Client: Which surface of the target does this nanobody cover?

Consultant: A largely hydrophobic patch, formed mostly by loops, on a cupredoxin family copper-binding protein from Massilia. All structures and binding effects here are computed, with nothing measured.

Client: The target sequence is: MAALGPAVQAAPAVHTVLIDGMRFIPQTVEVKAGDTVVWRNKDPFPHTATATQSGSGGPSSPAIAPGASWRFKAAKPGSYPYLCTLHSTMTATLVVK

The starting nanobody is: DVQLVESGGGLVQPGGSLRLSCAASGFTLSLYVMGWFRQAPGKEREFIGAISPGGGATYYADSEQGRFTISRDNSKNTLYLQMNSLRPEDTAVYYCAKDDRSYSERSGKRASLYWGQGTLVTVSS

The two are predicted to dock like this:
């Protein structure tokens, strides 16, 4: 089968994780390396998105204020469990392929 | 009966300092995430900073840029906000807030905050 010329590469995608009701929604988000993840805080209190293993290449946000967002470029493939450091039972996973 | 009572506000010159207090009753303050917020005239309530249970971590909004420090005294069940290098734009009513996680979890409602009545800080020459 003859190949056509090089395919136009798709732009990196943007994925949204909602922070609502003390939950990360979706609890597991799967992205490709180079994509951006945006955590959008809909709660009336601040939250963080902080990888449980420091230095792993996972997220490490500042306080994400009520109504605010935080952007993270997912550069390194891997599976990154993370939590809110203010609310340690508030857990999730970022999977970068 | 959860209650939060802010105090320590007043009139201060630009460049001055104030220490705000938040006396808590009806719960053990150190078991909850606590925060400071403010509301300037005609504006929406703005997050200033938060402190984790046990005091191991503090977080601050970018806008205050290291001028404010949150602390607490567990023996007095009291939260503090030390404000330094005050500016006219810091003029606001300052509120402390308690995360109401256990109400949200039990009722299925979104997380909410208990609020104090506020203390007025005026920064003016």
């Amino acid at each position: 089968m003859a190949a056509l010329g090089p395919a136009v590469q798709a732009a990196p995608a943007v994925h949204t994780v909602l922070i609502d009701g003390m939950r990360f929604i979706p609890q597991t988000v799967e992205v490709k390396a180079g994509d951006t993840v945006v955590w959008r805080n809909k709660d009336p209190f601040p939250h963080t998105a902080t990888a449980t293993q420091s230095g792993s290449g996972g997220p490490s946000s500042p306080a994400i204020a009520p109504g605010a967002s935080w952007r993270f470029k997912a550069a390194k493939p891997g599976s990154y469990p993370y939590l809110c450091t203010l609310h340690s039972t508030m857990t999730a996973t970022l999977v970068v392929k | 009966d959860v209650q939060l009572v802010e105090s320590g506000g007043g009139l201060v010159q630009p460049g001055g300092s104030l220490r705000l207090s938040c006396a808590a009753s009806g719960f053990t303050l150190s078991l909850y995430v606590m925060g400071w917020f403010r509301q300037a005239p005609g504006k929406e309530r703005e997050f200033i900073g938060a402190i984790s249970p046990g005091g191991g971590a503090t977080y601050y909004a970018d806008s205050e840029q290291g001028r404010f420090t949150i602390s607490r005294d567990n023996s007095k069940n009291t939260l503090y906000l030390q404000m330094n290098s005050l500016r006219p734009e810091d003029t606001a009513v300052y509120y402390c807030a308690k995360d109401d996680r256990s109400y949200s979890e039990r009722s299925g409602k979104r997380a909410s905050l208990y609020w104090g009545q506020g203390t007025l800080v005026t920064v003016s020459s």

How do they meet?

Consultant: Numbering is sequential along each chain, without an antibody scheme. The binder's Val33, Phe37, Ala50 and Leu113 surround target Phe45, while its Phe47 and Tyr59 cover neighbouring surface. In CDR3, Asp99 hydrogen-bonds to target His87, and Arg110 forms a salt bridge with target Asp20. Each variant modifies the best binder so far, called the reference, and is compared with it.

Client: What does p.Pro53Met in CDR2 do?

Consultant: It is predicted to be tolerated, and the reference stays. Proline grazes target Leu86, and methionine only brushes Leu86 and Ser88, so the longer side chain finds little to grip.

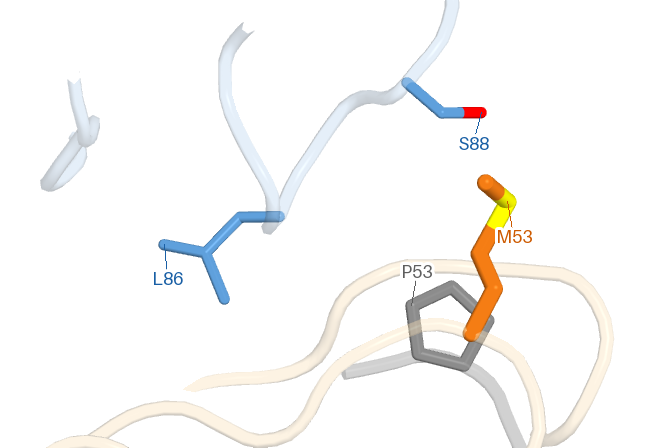
Substitution p.Pro53Met near target Leu86 and Ser88, with the old side chain gray, the new one orange and target residues blue. Dashes in these pictures mark polar contacts in a single prediction; a bond that most other predictions lack is treated as absent in the text.

Client: And p.Arg110Gly in CDR3?

Consultant: Predicted affinity holds level, so arginine stays. Glycine gives up the salt bridge to target Asp20 and only skims that residue, Gly21, Asp43 and Pro44. The bridge may be worth little, as is common where water competes for charges.

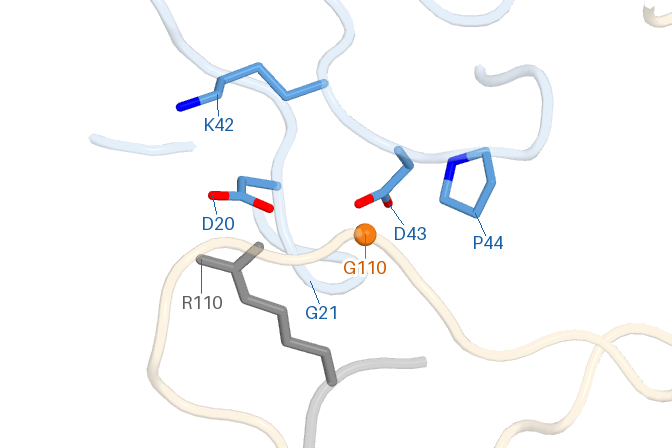
Substitution p.Arg110Gly near target Asp20, Gly21, Asp43 and Pro44, with the old binder laid onto the new pose.

Client: What about p.Arg101Gly in the same loop?

Consultant: The modelled interface is about as good as before, and the reference stands. Arginine's packing against target Met22 and His87 shrinks to a faint touch on Met22. Binder Ser52 meanwhile settles against target Leu86, which may compensate.

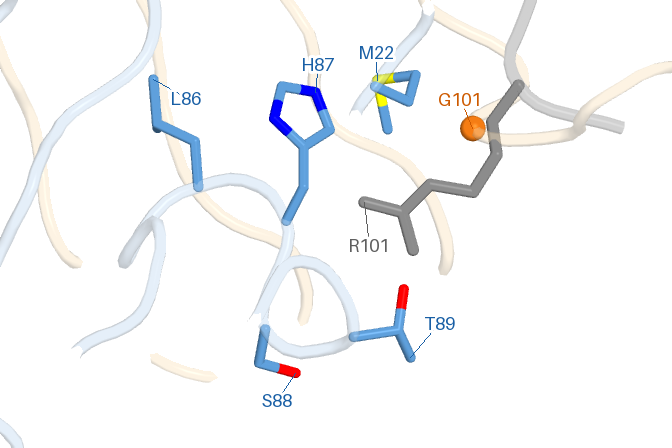
Substitution p.Arg101Gly near target Met22, Leu86 and His87.

Client: How does p.Tyr59Lys in CDR2 fare?

Consultant: Predicted affinity falls, so tyrosine is kept. It lies against target Thr48, Ala63 and Leu86 and hydrogen-bonds to Thr85, whereas the lysine variant cannot be placed reliably. A flexible, charged chain probably cannot replace a broad ring tipped with a hydroxyl.

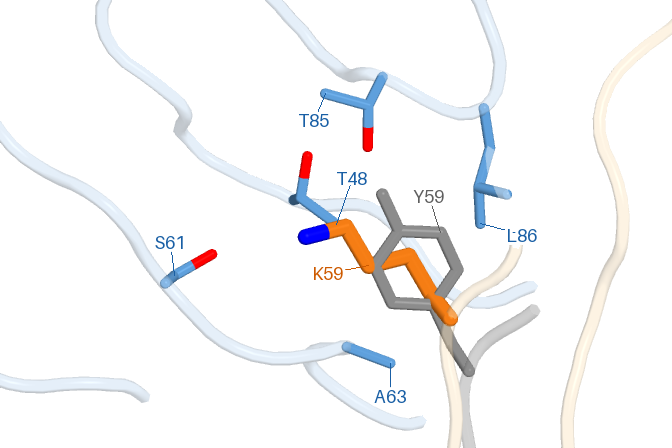
Substitution p.Tyr59Lys near target Thr48, Ala63, Thr85 and Leu86.

Client: What follows from p.Ala111Ser in CDR3?

Consultant: Predicted binding hardly changes, and the substitution is left behind. Alanine rests on target Met22, while serine has no lasting contact, suggesting that this small hydrophobic touch is dispensable.

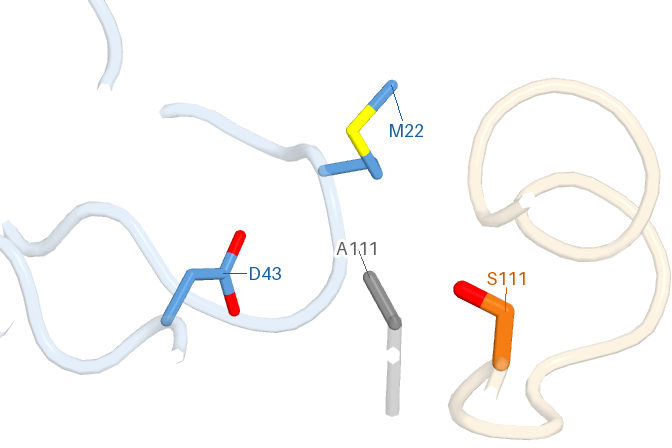
Substitution p.Ala111Ser near target Met22 and Asp43.

Client: Suppose p.Ala57Lys in CDR2 comes with p.Asp99Glu in CDR3?

Consultant: Predicted affinity rises, and this variant becomes the reference. Position 57 has no stable target contact either way, and Glu99 keeps the hydrogen bond to target His87. The binder's Val33, Phe37 and Ala50 lose their packing on target Phe45, its Ala111 gains some there, and its Phe37 reaches target Pro66. Glutamate's extra methylene may let the binder sit differently while holding the bond, but neither substitution can be credited alone.

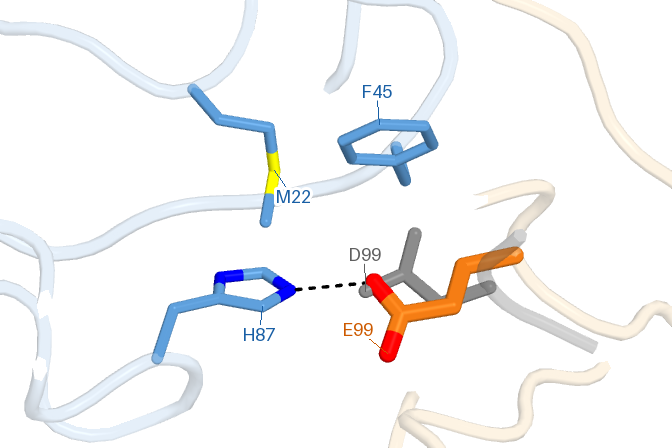
Substitution p.Asp99Glu near target Met22, Phe45 and His87.

Client: What about p.Ser104Thr with p.Ser112Tyr, both in CDR3?

Consultant: The pair is predicted to be severely damaging and is dropped. In the reference, Ser104 has no persistent contact and Ser112 just brushes target Pro44 and Phe45. The variant has no dependable pose. Tyrosine may crowd that target loop, though threonine could also disturb CDR3.

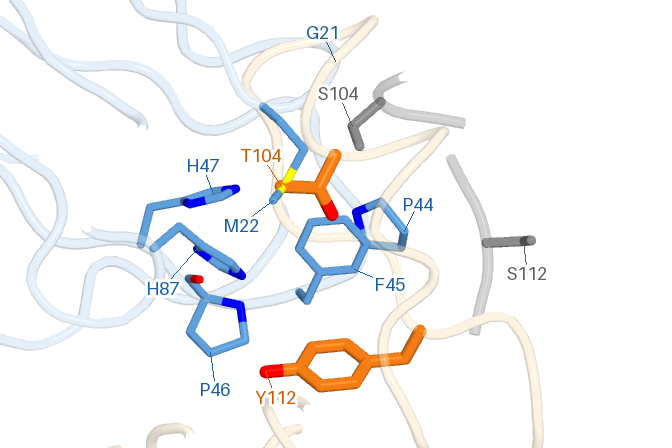
Substitutions p.Ser112Tyr and p.Ser104Thr near target Gly21, Met22, Pro44 and Phe45, with the variant laid onto the earlier design's pose.

Client: And p.Val33His in CDR1?

Consultant: It is predicted to impair binding, so the reference is unchanged. Valine sits against target Leu86 and His87, and with histidine the binder's placement becomes uncertain. A larger, polar ring probably fits this spot poorly.

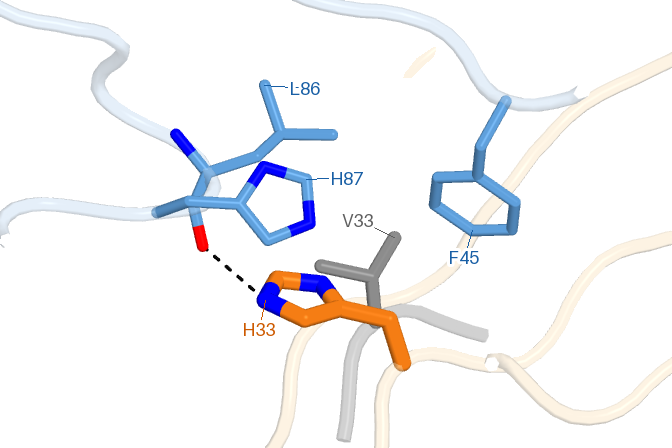
Substitution p.Val33His near target Phe45, Leu86 and His87.

Client: What happens with p.Ala50Val in CDR2 plus p.Ser112Val in CDR3?

Consultant: Together they are predicted to be tolerated, but the pair is not adopted. Where alanine grazes target Pro46, Val50 packs against Phe45, Pro46 and Leu86, while position 112 loses its light contacts. Binder Val33 regains target Phe45, binder Ala111 moves from there to target Met22, and binder Phe37 leaves target Pro66. Binder Arg110 also nears the like-charged target Lys42, so gains and costs may cancel.

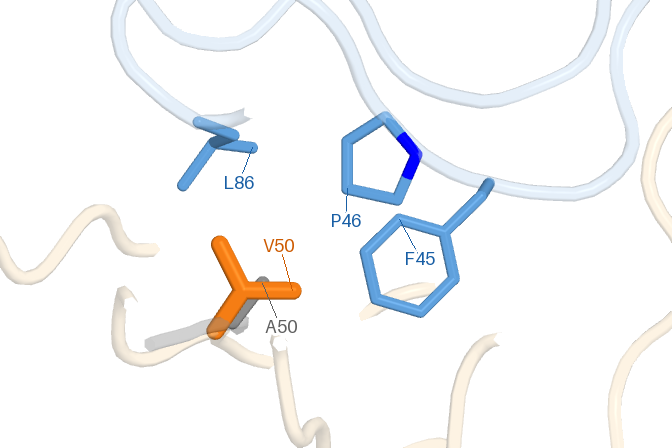
Substitution p.Ala50Val near target Phe45, Pro46 and Leu86.

Client: How about p.Tyr103Phe in CDR3?

Consultant: Predicted affinity is much the same, and tyrosine remains. Both rings lie on target Gly21, so the hydroxyl appears to add little.

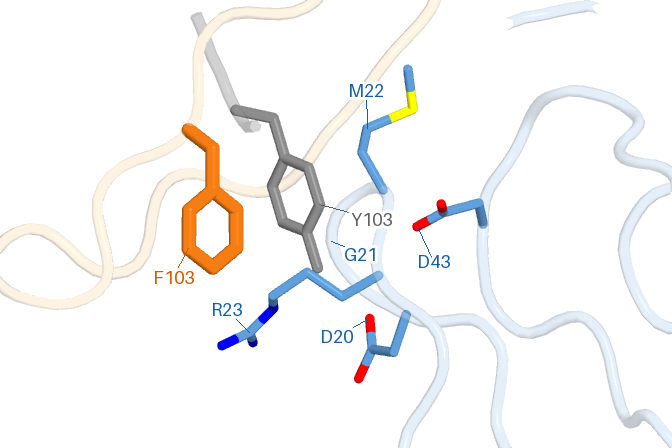
Substitution p.Tyr103Phe near target Asp20, Gly21 and Met22.

Client: And p.Ser112Phe with p.Leu113Met, further along CDR3?

Consultant: The modelled interface deteriorates sharply, and neither is kept. Ser112 lightly touches target Pro44 and Phe45, and Leu113 packs against both, but the variant yields no trustworthy pose. An aromatic residue at 112 again accompanies a large loss, whereas the pair containing valine is tolerated. That suggests limited room, although losing leucine's branched shape could matter too.

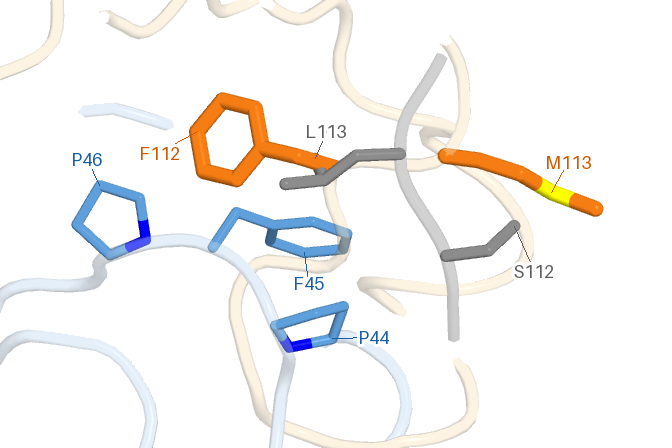
Substitutions p.Leu113Met and p.Ser112Phe near target Pro44, Phe45 and Pro46, with the variant laid onto the earlier design's pose.

Client: What does p.Ala50Val do alongside p.Ser102Pro in CDR3?

Consultant: This combination is predicted to be advantageous and becomes the reference. Val50 again turns a faint touch into packing on target Phe45, Pro46 and Leu86, while neither serine nor proline at 102 holds a steady contact. The pose shifts: binder Val33 and Phe37 regain target Phe45, and binder Glu99 presses against target His87. Binder Tyr103 and Ala111 release target Gly21 and Phe45, respectively. Valine plausibly fills a hydrophobic gap while proline stiffens CDR3, but the gain belongs to the pair.

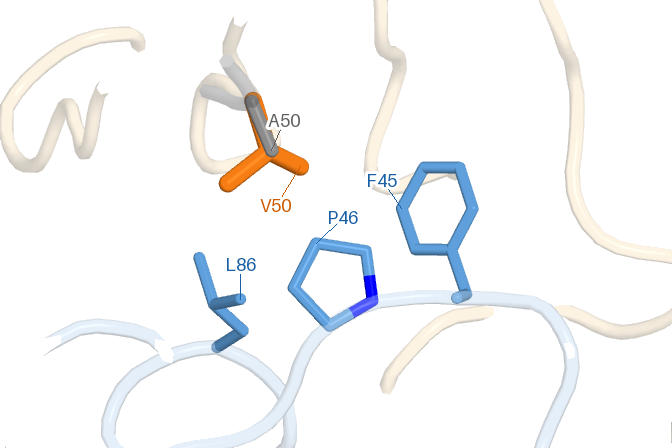
Substitution p.Ala50Val beside target Phe45, Pro46 and Leu86.

Client: What about p.Arg106Lys in CDR3?

Consultant: It is neutral for predicted binding, so arginine stays. Both residues lean on target Thr89, but only arginine hydrogen-bonds to its backbone. That bond seems to contribute little.

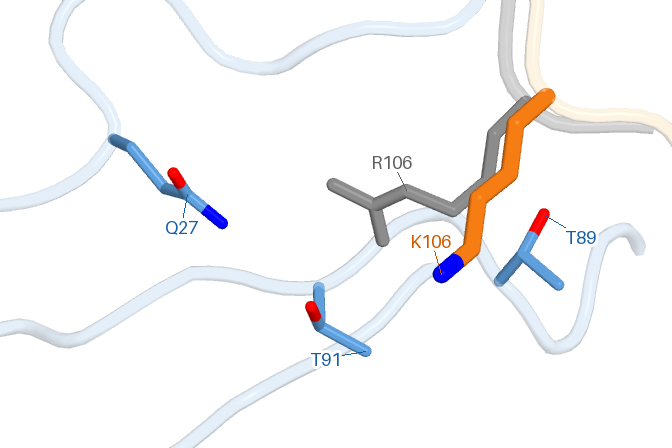
Substitution p.Arg106Lys near target Gln27, Thr89 and Thr91.

Client: And p.Val50Leu in CDR2?

Consultant: Predicted affinity falls steeply, and valine is retained. It nestles among target Phe45, Pro46 and Leu86, whereas leucine leaves the binder without a credible placement. Both are hydrophobic, so leucine's longer reach probably overfills the space.

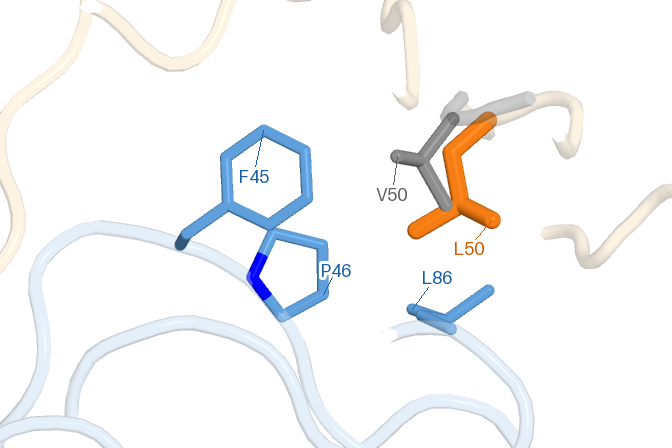
Substitution p.Val50Leu near target Phe45, Pro46 and Leu86.

Client: How does p.Val33Ala in CDR1 turn out?

Consultant: The modelled interface improves, giving a new reference. Valine packs against target Phe45, Leu86 and His87, while alanine only skims the last two. Binder Pro53 gains packing on target Leu86, although binder Phe37 leaves target Phe45 and binder Ser104 loses a backbone hydrogen bond to target Thr89. Taken with the histidine result, this suggests a tight spot where less bulk lets neighbours settle.

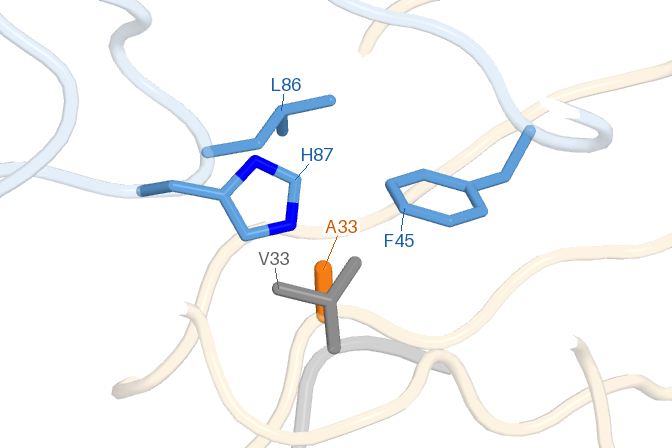
Substitution p.Val33Ala near target Phe45, Leu86 and His87.

Client: What is the effect of p.Pro102Trp in CDR3?

Consultant: It is predicted to be tolerated, without displacing the reference. Proline by now rests on target Met22, and tryptophan makes no stable contact. Neither that packing nor proline's rigidity seems essential.

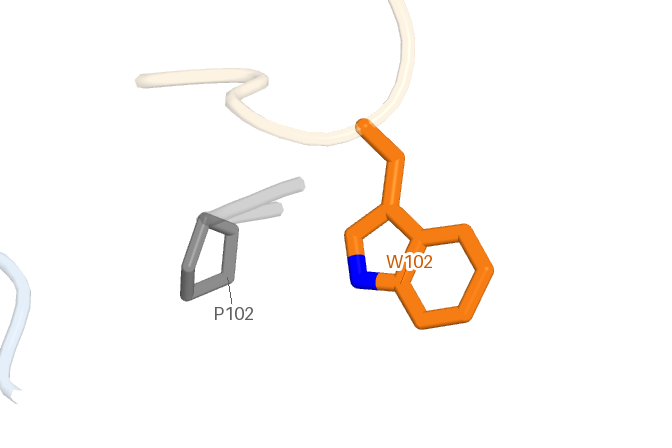
Substitution p.Pro102Trp, with the old binder laid onto the new pose and no target residue close enough to draw.

Client: And p.Ser52Gly in CDR2?

Consultant: Predicted affinity barely moves, so serine stays. It grazes target Thr85 and Leu86, and glycine grazes only Leu86. The salt bridge from binder Arg110 to target Asp20 also disappears, again at no evident cost.

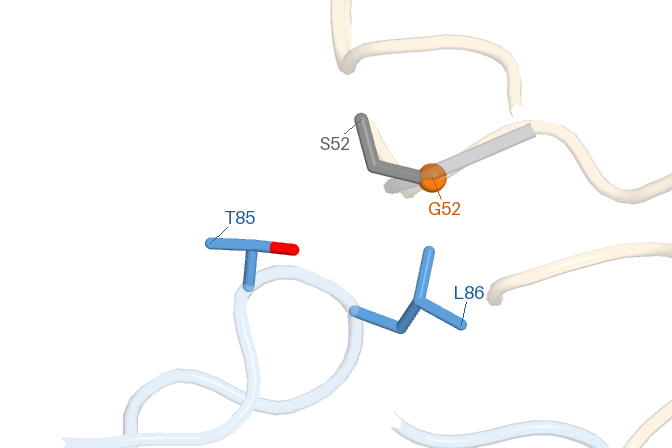
Substitution p.Ser52Gly near target Thr85 and Leu86.

Client: What about p.Pro102Asp in CDR3?

Consultant: It is predicted to improve binding and is carried forward. Aspartate gives up proline's packing on target Met22 and has no steady contact itself. However, binder Arg101 now lies against target His87, and binder Ser104 against target Gly21 and Met22. The benefit may come through loop shape, though the contacts do not explain why aspartate achieves this and tryptophan does not.

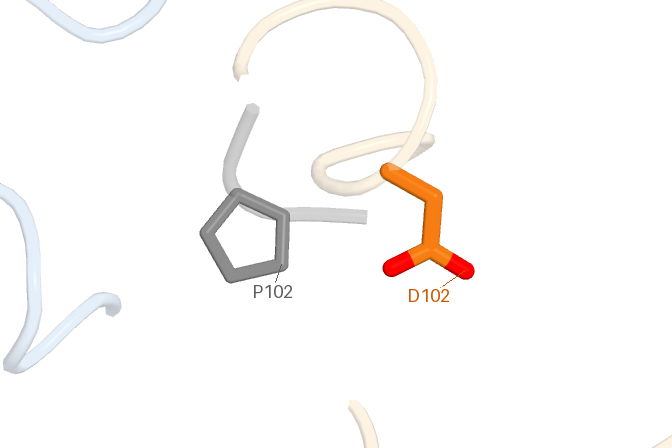
Substitution p.Pro102Asp, with the old binder laid onto the new pose and no target residue near enough to show.

Client: Which design is best overall?

Consultant: That last variant, whose predicted binding is far better than the start's, with a confidently modelled interface. It carries p.Val33Ala, p.Ala50Val, p.Ala57Lys, p.Asp99Glu and p.Ser102Asp.

Its sequence is: DVQLVESGGGLVQPGGSLRLSCAASGFTLSLYAMGWFRQAPGKEREFIGVISPGGGKTYYADSEQGRFTISRDNSKNTLYLQMNSLRPEDTAVYYCAKEDRDYSERSGKRASLYWGQGTLVTVSS

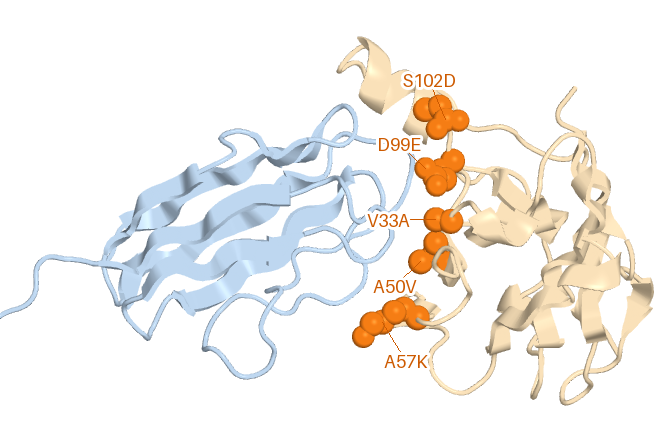
The whole final complex, with the target pale blue, the binder pale orange and side chains that differ from the start as orange spheres.

Client: So what does this target want from a binder?

Consultant: The predictions favor closely sized hydrophobic side chains over the target's Pro44, Phe45, Pro46 and Leu86. On the binder, that means a small Ala33, which rests on target Phe45 in the final model, and a compact Val50, supported by Pro53 and Leu113. Framework Phe37 and Phe47 extend the cover to target Pro66, although no variant tests them.

They also favor binder Tyr59, which combines ring packing with a hydrogen bond to target Thr85. An acidic residue at binder 99 holds target His87, with glutamate arriving as half of a favorable pair. Aspartate at binder 102 appears to help indirectly, while the arginines at 101, 106 and 110 each look replaceable.

The models argue against histidine at binder 33, leucine at 50, lysine at 59 and probably aromatic residues at 112, which appear only in paired substitutions. Around target Phe45 and Leu86, predicted affinity seems to depend more on fit than on added bulk.